# Substitutions in a minibinder against a Clostridioides difficile diguanylate cyclase domain-containing protein

The target was a diguanylate cyclase domain-containing protein from Clostridioides difficile.

Target sequence: DIVIGEYIVLIEIDNLKMIKVYEGHNVVDKILCYFVSLLNKELINSTSIIRLGGDEFIVIFSSDVDKNYVYSQLEALRENFLKVFSKYKYLSFSYGVDTVKRNLKLTIVELDKKMYKNKKKFDKNDY

Starting binder sequence: MIRKFKVFILYKVDGKKYGFVRYVESSDGKKKAEKEGEKQVKKVKEKYKDKPDLRVRSYVVERIN

The two are predicted to dock like this:
């Protein structure tokens, strides 16, 4: 069970389908393996990492940290990820952050909206 | 009009948390997505029928694009 008051993060790796088409399965597998290792290594104070499918993840942070810490960790993770895979200019990830509320259905709905908004902001900056 | 849904299935068993996502398209409202969630919850319950501390739920989110 997810605990009320913890931070919940939804992450989606951007454009992985396009990378698969142009670079093949082996490159995608390398990206995914590296991303999983980054999540485990870099997200200090995370209490759970849940892989939802090929390119999506949920990360839970303890309520003991503040929201700014969570955002700083995710941005540092993004910088590292982009640096390592800099030759794939469309590769990134998008995320949404919220606190877990009593109505978890609404929490997940709003979380997915925040992740999608983060994705749209990134696309605008690239254009 | 085709509406697009994302169905989260989240569960906990043996002290660990798991999840997966299914994508559903429907011209007929979100009932198809809700039924997919129910189907997947049932599958998880069957897989772990010998685990009394299994907790599983589905959550349906509509994608506007």

All structures were computed rather than measured, so every effect on binding is a prediction.

## K12R

The K12R substitution left predicted binding essentially unchanged, and the starting sequence remained the working design. In the binder's first strand, lysine and arginine alike only grazed target D1, so exchanging one positive side chain for another added no interaction.

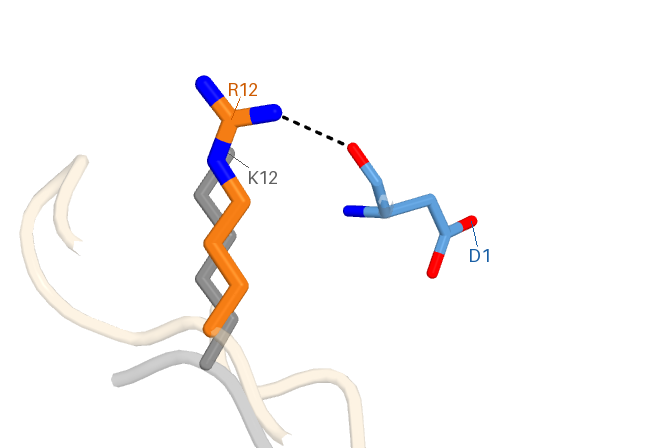
K12R is shown near target D1, with the old side chain gray, the new one orange and the target residue blue. Only one of the repeated predictions is pictured each time, with dashes for its possible hydrogen bonds; some don't hold up in repeat predictions, and the text doesn't count them.

## G19R

G19R caused a large predicted loss and was discarded. The second-strand glycine had lightly touched target I50, R51 and L52, whereas the mutant could not be placed reliably on the target. Arginine probably lacked room there, and target R51 may also have repelled its charge.

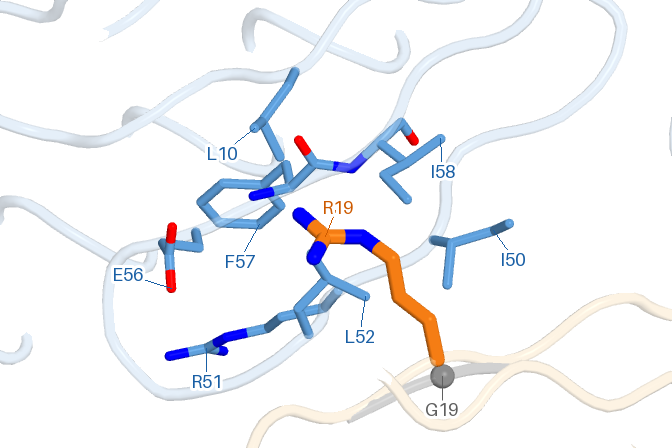
G19R is overlaid on the earlier design's pose, near target I50, R51, L52 and E56.

## Y59N

The Y59N mutant was a much poorer predicted binder and was dropped. Tyrosine in the third strand had rested against target helix residues L104, K105 and I108. With asparagine, no dependable binding arrangement emerged, suggesting that a short polar group could not replace the broad aromatic surface.

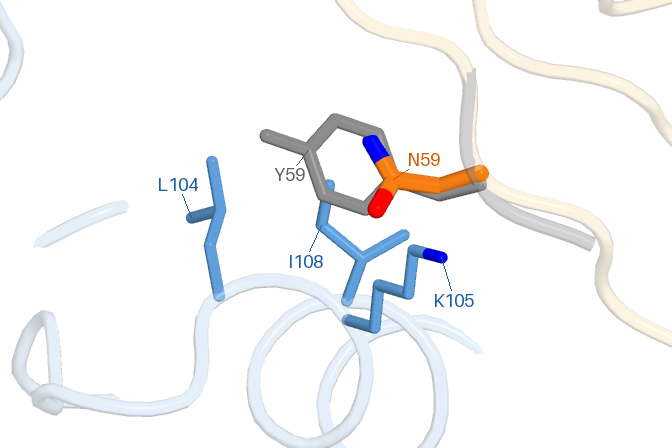
Y59N is shown with target L104, K105 and I108.

## R63H

R63H brought neither a predicted gain nor a loss, and was not retained. Near the binder's C-terminus, arginine had packed against target D112 and formed a salt bridge with it, while histidine only brushed it. That charge pair therefore appeared dispensable.

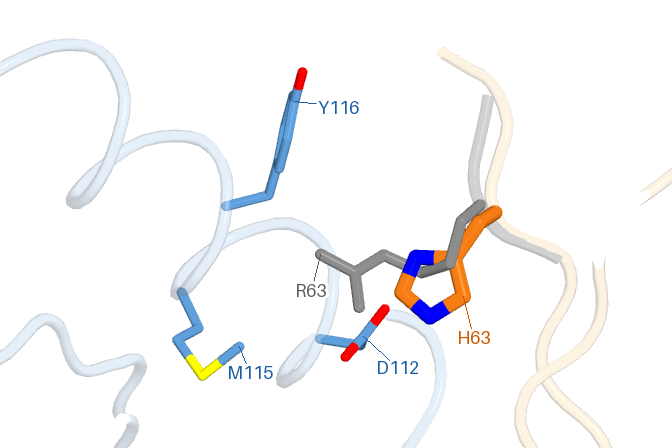
R63H is shown beside target D112, M115 and Y116.

## K17P

K17P produced a predicted gain, and this mutant became the working design. The second-strand lysine had hydrogen-bonded to the backbone of target D1 and lain against target I50. Proline gave up the hydrogen bond but packed against both target S48 and I50.

Elsewhere, binder L10 and R57 gained contact with target I2, and binder R63 stopped packing against target D112. The compact, rigid ring may have seated this end of the sheet more favorably.

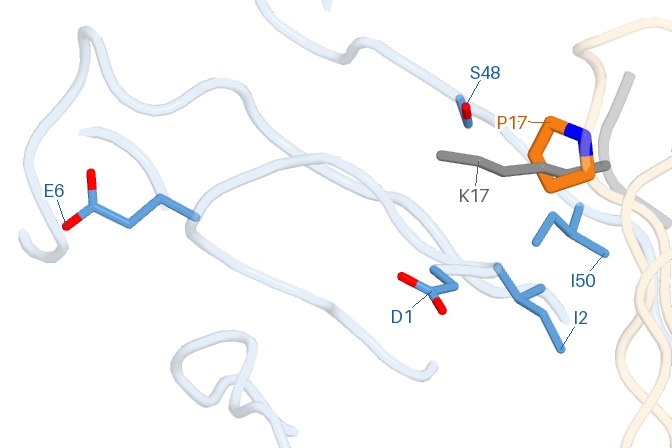
K17P is shown among target D1, I2, S48 and I50.

## P17M

P17M made a poorer predicted binder, so proline stayed. Methionine contacted target I2 and I50 but not S48, and binder L10 and R57 lost their contacts with target I2. A flexible hydrophobic chain apparently could not reproduce the fit of the ring.

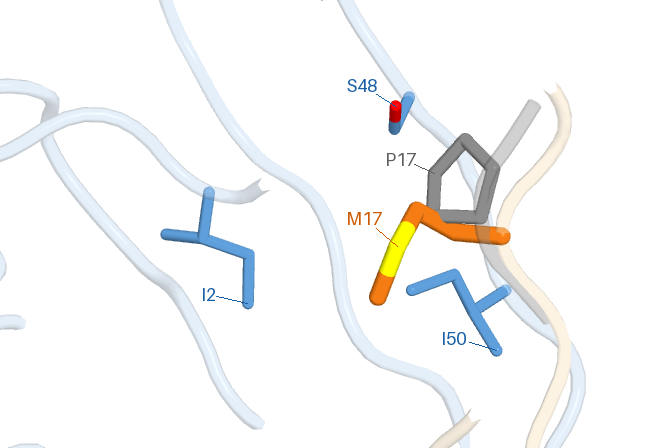
P17M is shown with target I2, S48 and I50.

## L10F

A large predicted loss followed L10F, which was rejected. Binder L10, in the first strand, had been resting against target I2, and the mutant had no convincing placement. Phenylalanine preserved hydrophobicity, so its bulk and flat shape were the likelier problems.

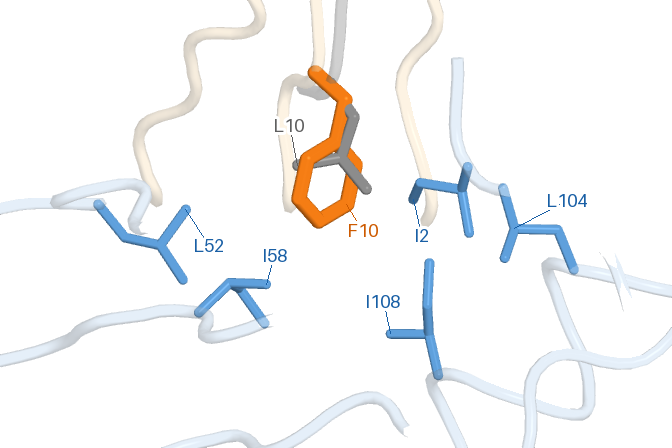
Binder L10F is shown among target I2, L52, I58, L104 and I108.

## L10M

The L10M mutant was also a much poorer predicted binder, and leucine was kept. Methionine lay against target I58 instead of I2. Binder F8 and R63 gained packing against target D112 and Y116, respectively, but binder P17 lost target S48 and binder R57 lost target I2. These scattered changes suggested that an unbranched chain here shifted how the whole sheet sat.

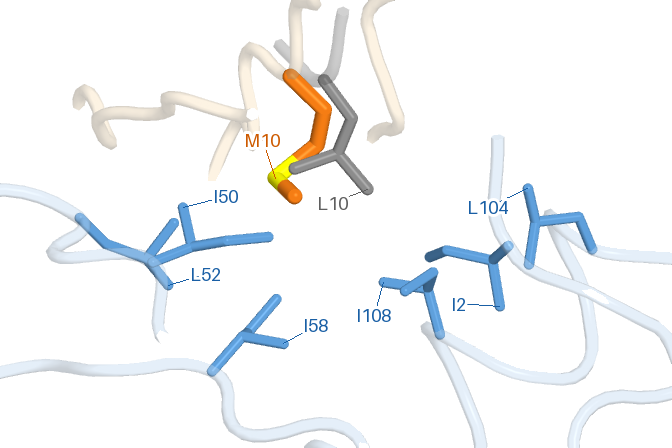
Binder L10M is shown among target I2, I50, L52 and I58.

## F8P

F8P gave a large predicted loss and was set aside. The first-strand phenylalanine had covered a hydrophobic patch formed by target L10, L52 and I108, whereas the mutant yielded no reliable complex. Proline removed both the aromatic ring and a backbone hydrogen-bond donor, so lost packing, a distorted strand or both could have been responsible.

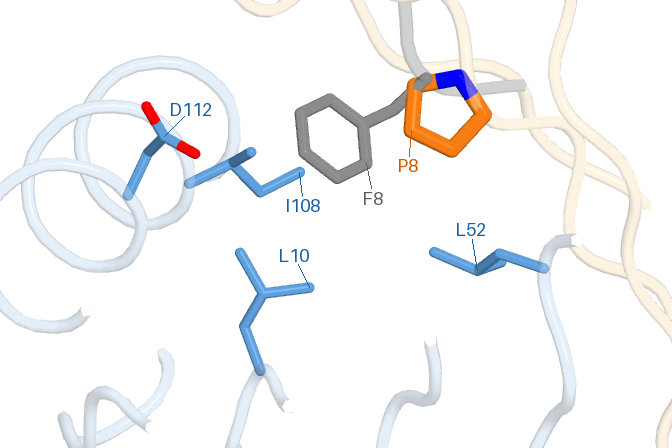
F8P is shown with target L10, L52, I108 and D112.

## K12R with P17 present

In the design carrying K17P, K12R gave a predicted gain and was carried forward. Lysine had by then been packing against target I2. Arginine kept that contact, reached target I4 and hydrogen-bonded to the backbone of target I2, although binder L10 lost contact with that residue.

Because the same substitution had been neutral earlier, P17 probably positioned the binder so that arginine's longer reach and extra hydrogen-bond donors became useful.

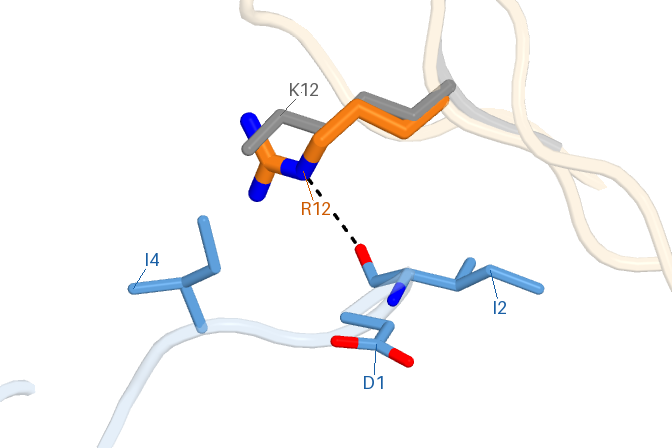
K12R is shown alongside target D1, I2 and I4.

## Y18D

Predicted binding was about the same with Y18D, which was not adopted. Both side chains at this second-strand position only skimmed target I50, suggesting that the ring contributed little. Binder R12 gained a hydrogen bond to the backbone of target D1, without evident benefit.

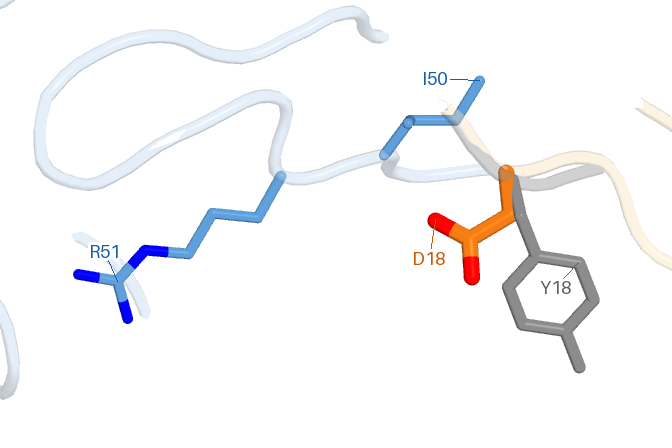
Y18D is shown near target I50 and R51.

## R12S

R12S resulted in a large predicted loss, so arginine remained. Serine hydrogen-bonded to target D1 but lost the bond to the target I2 backbone and the packing against target I2 and I4. Binder R57 also lost target I2, while binder V61 gained target I108. Serine was probably too short to supply arginine's combination of packing and hydrogen bonding.

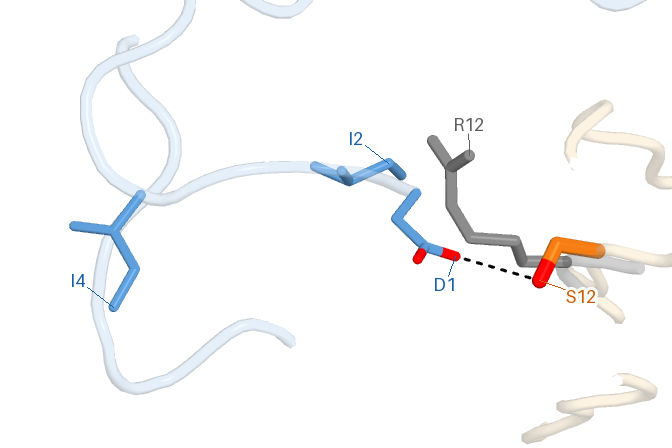
R12S is shown with target D1, I2 and I4.

## L10K

The L10K mutant was a far poorer predicted binder and was discarded. In the working design, binder L10 had lain against target I58; with lysine, the binder's position on the target became uncertain. Burying a charge among hydrophobic target residues was the likely cost.

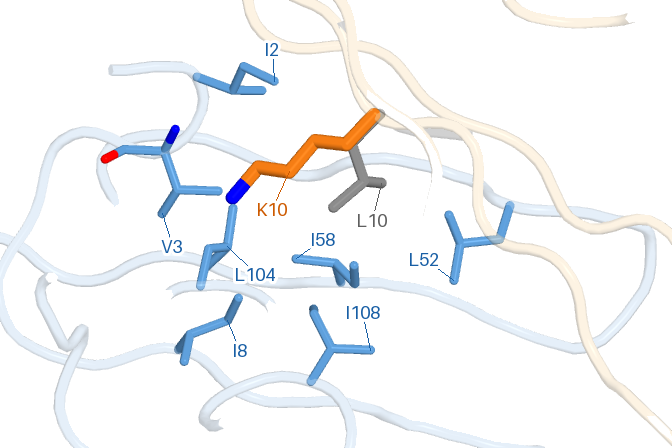
Binder L10K is overlaid on the earlier design's pose, among target I2, L52, I58, L104 and I108.

## I64P

I64P made a better predicted binder and joined K17P and K12R in the working design. Isoleucine in the C-terminal loop had made no consistent contact with the target. Proline settled against target Y116, and binder V61 gained packing against target I108. Proline rings often pair well with aromatic faces, and the restricted backbone may also have steadied the tail.

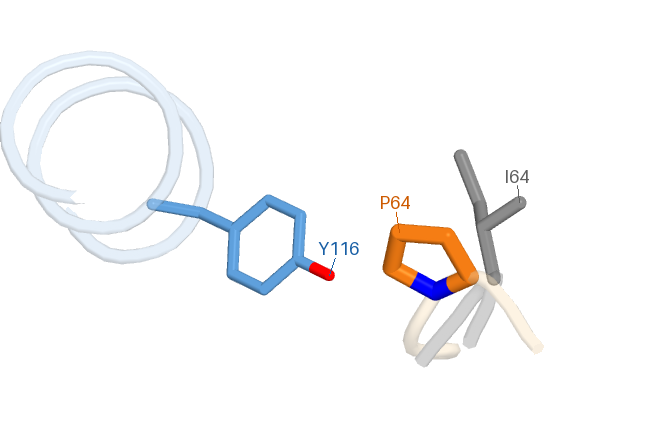
I64P is shown beside target Y116.

## F20M

F20M led to a large predicted loss and was not kept. Both residues at this second-strand position made only marginal contact with target L52, so local contacts did not explain the result.

Farther away, binder R12 exchanged its hydrogen bond to target I2 and packing against target I4 for contact with target D1, and binder P17 lost target S48. The aromatic ring may have supported the binder's own structure.

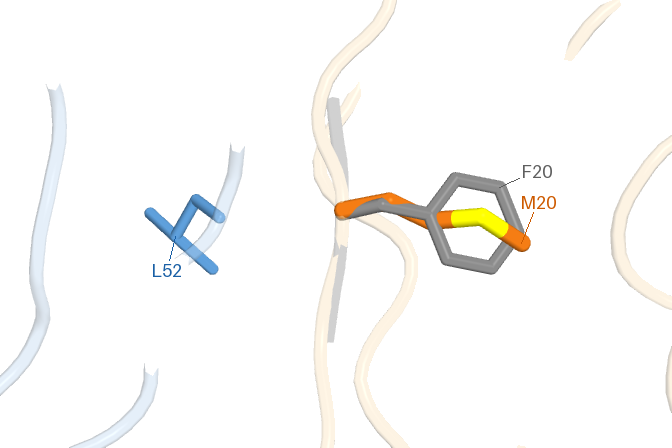
F20M is shown near target L52.

## R12F

With R12F, the design became a much poorer predicted binder, and arginine was again retained. Phenylalanine rested against target D1, giving up the hydrogen bond to the target I2 backbone and the contact with target I4. Binder R57 and V61 also lost target I2 and I108, respectively. Bulk without a side-chain donor appeared insufficient here.

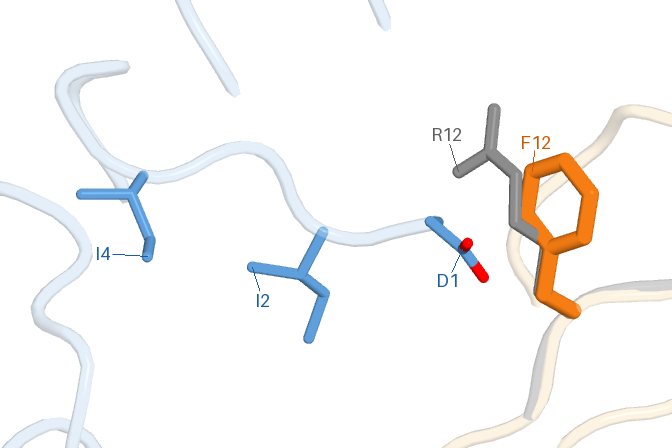
R12F is shown alongside target D1, I2 and I4.

## R55K

R55K made no appreciable difference to predicted binding and was left out. The third-strand arginine had grazed target D1 and I2, whereas lysine packed against target D1. The positive charge was conserved, and the closer peripheral contact seemed to add little.

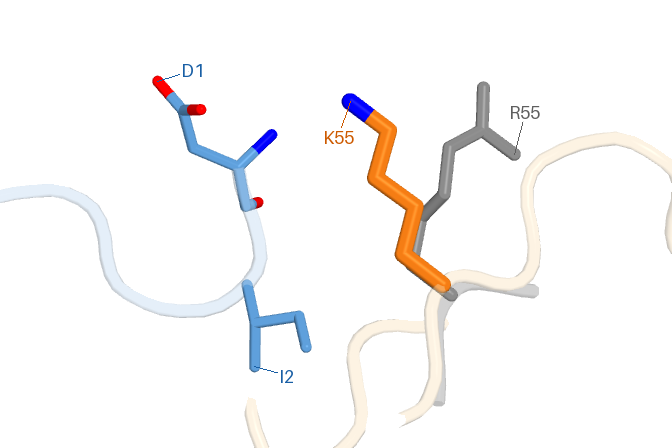
R55K is shown near target D1 and I2.

## F20Y

The F20Y mutant was a comparable predicted binder, and the working design kept phenylalanine. Tyrosine likewise only brushed target L52. Its tolerance, set against the large predicted loss with methionine, suggested that the aromatic ring mattered at this position.

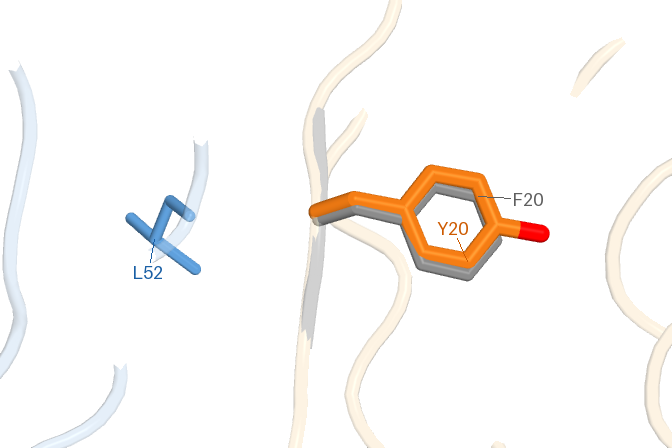
F20Y is shown beside target L52.

## K12R/K17P/I64P

The best design overall carried K12R/K17P/I64P. It was a far better predicted binder than the starting sequence, and its interface was modeled with confidence.

Final binder sequence: MIRKFKVFILYRVDGKPYGFVRYVESSDGKKKAEKEGEKQVKKVKEKYKDKPDLRVRSYVVERPN

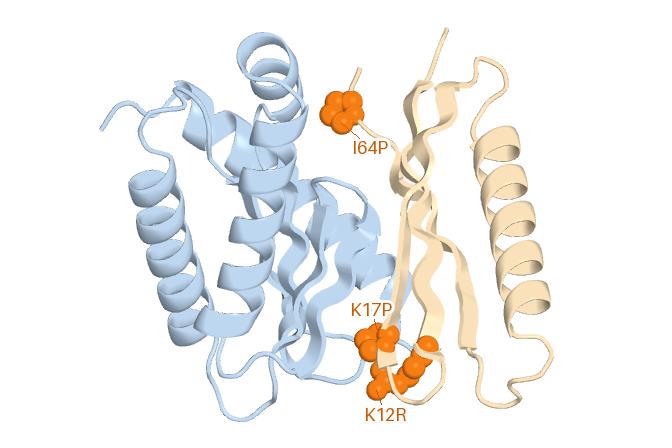
The whole final complex is shown with the target pale blue, the binder pale orange and the K12R/K17P/I64P side chains as orange spheres.

## What the predictions favored

The predictions favored a binder sheet presenting well-fitted hydrophobic side chains. Binder F8 covered target L10, L52 and I108, while binder Y59 and V61 lay along the target helix from L104 to D112. Binder L10, finally against target I108, was strongly preferred over phenylalanine, methionine and lysine.

Polar contacts flanked this patch. Binder V21 paired backbone to backbone with target L52, binder Y23 hydrogen-bonded to target E56, and binder K6 formed salt bridges with target E56 and D112. These positions, like V61, were never varied, so their preferences remained untested.

At the edges, the predictions favored proline at binder position 17 against target S48 and I50, and proline at position 64 against target Y116. With P17 present, they favored arginine at position 12, reaching the backbone of target I2 and the side chain of target I4.

Within the binder, they argued against arginine in place of G19, proline in place of F8, a short polar replacement for Y59, serine or phenylalanine at position 12, and removal of the aromatic ring at position 20, even though that ring scarcely met the target.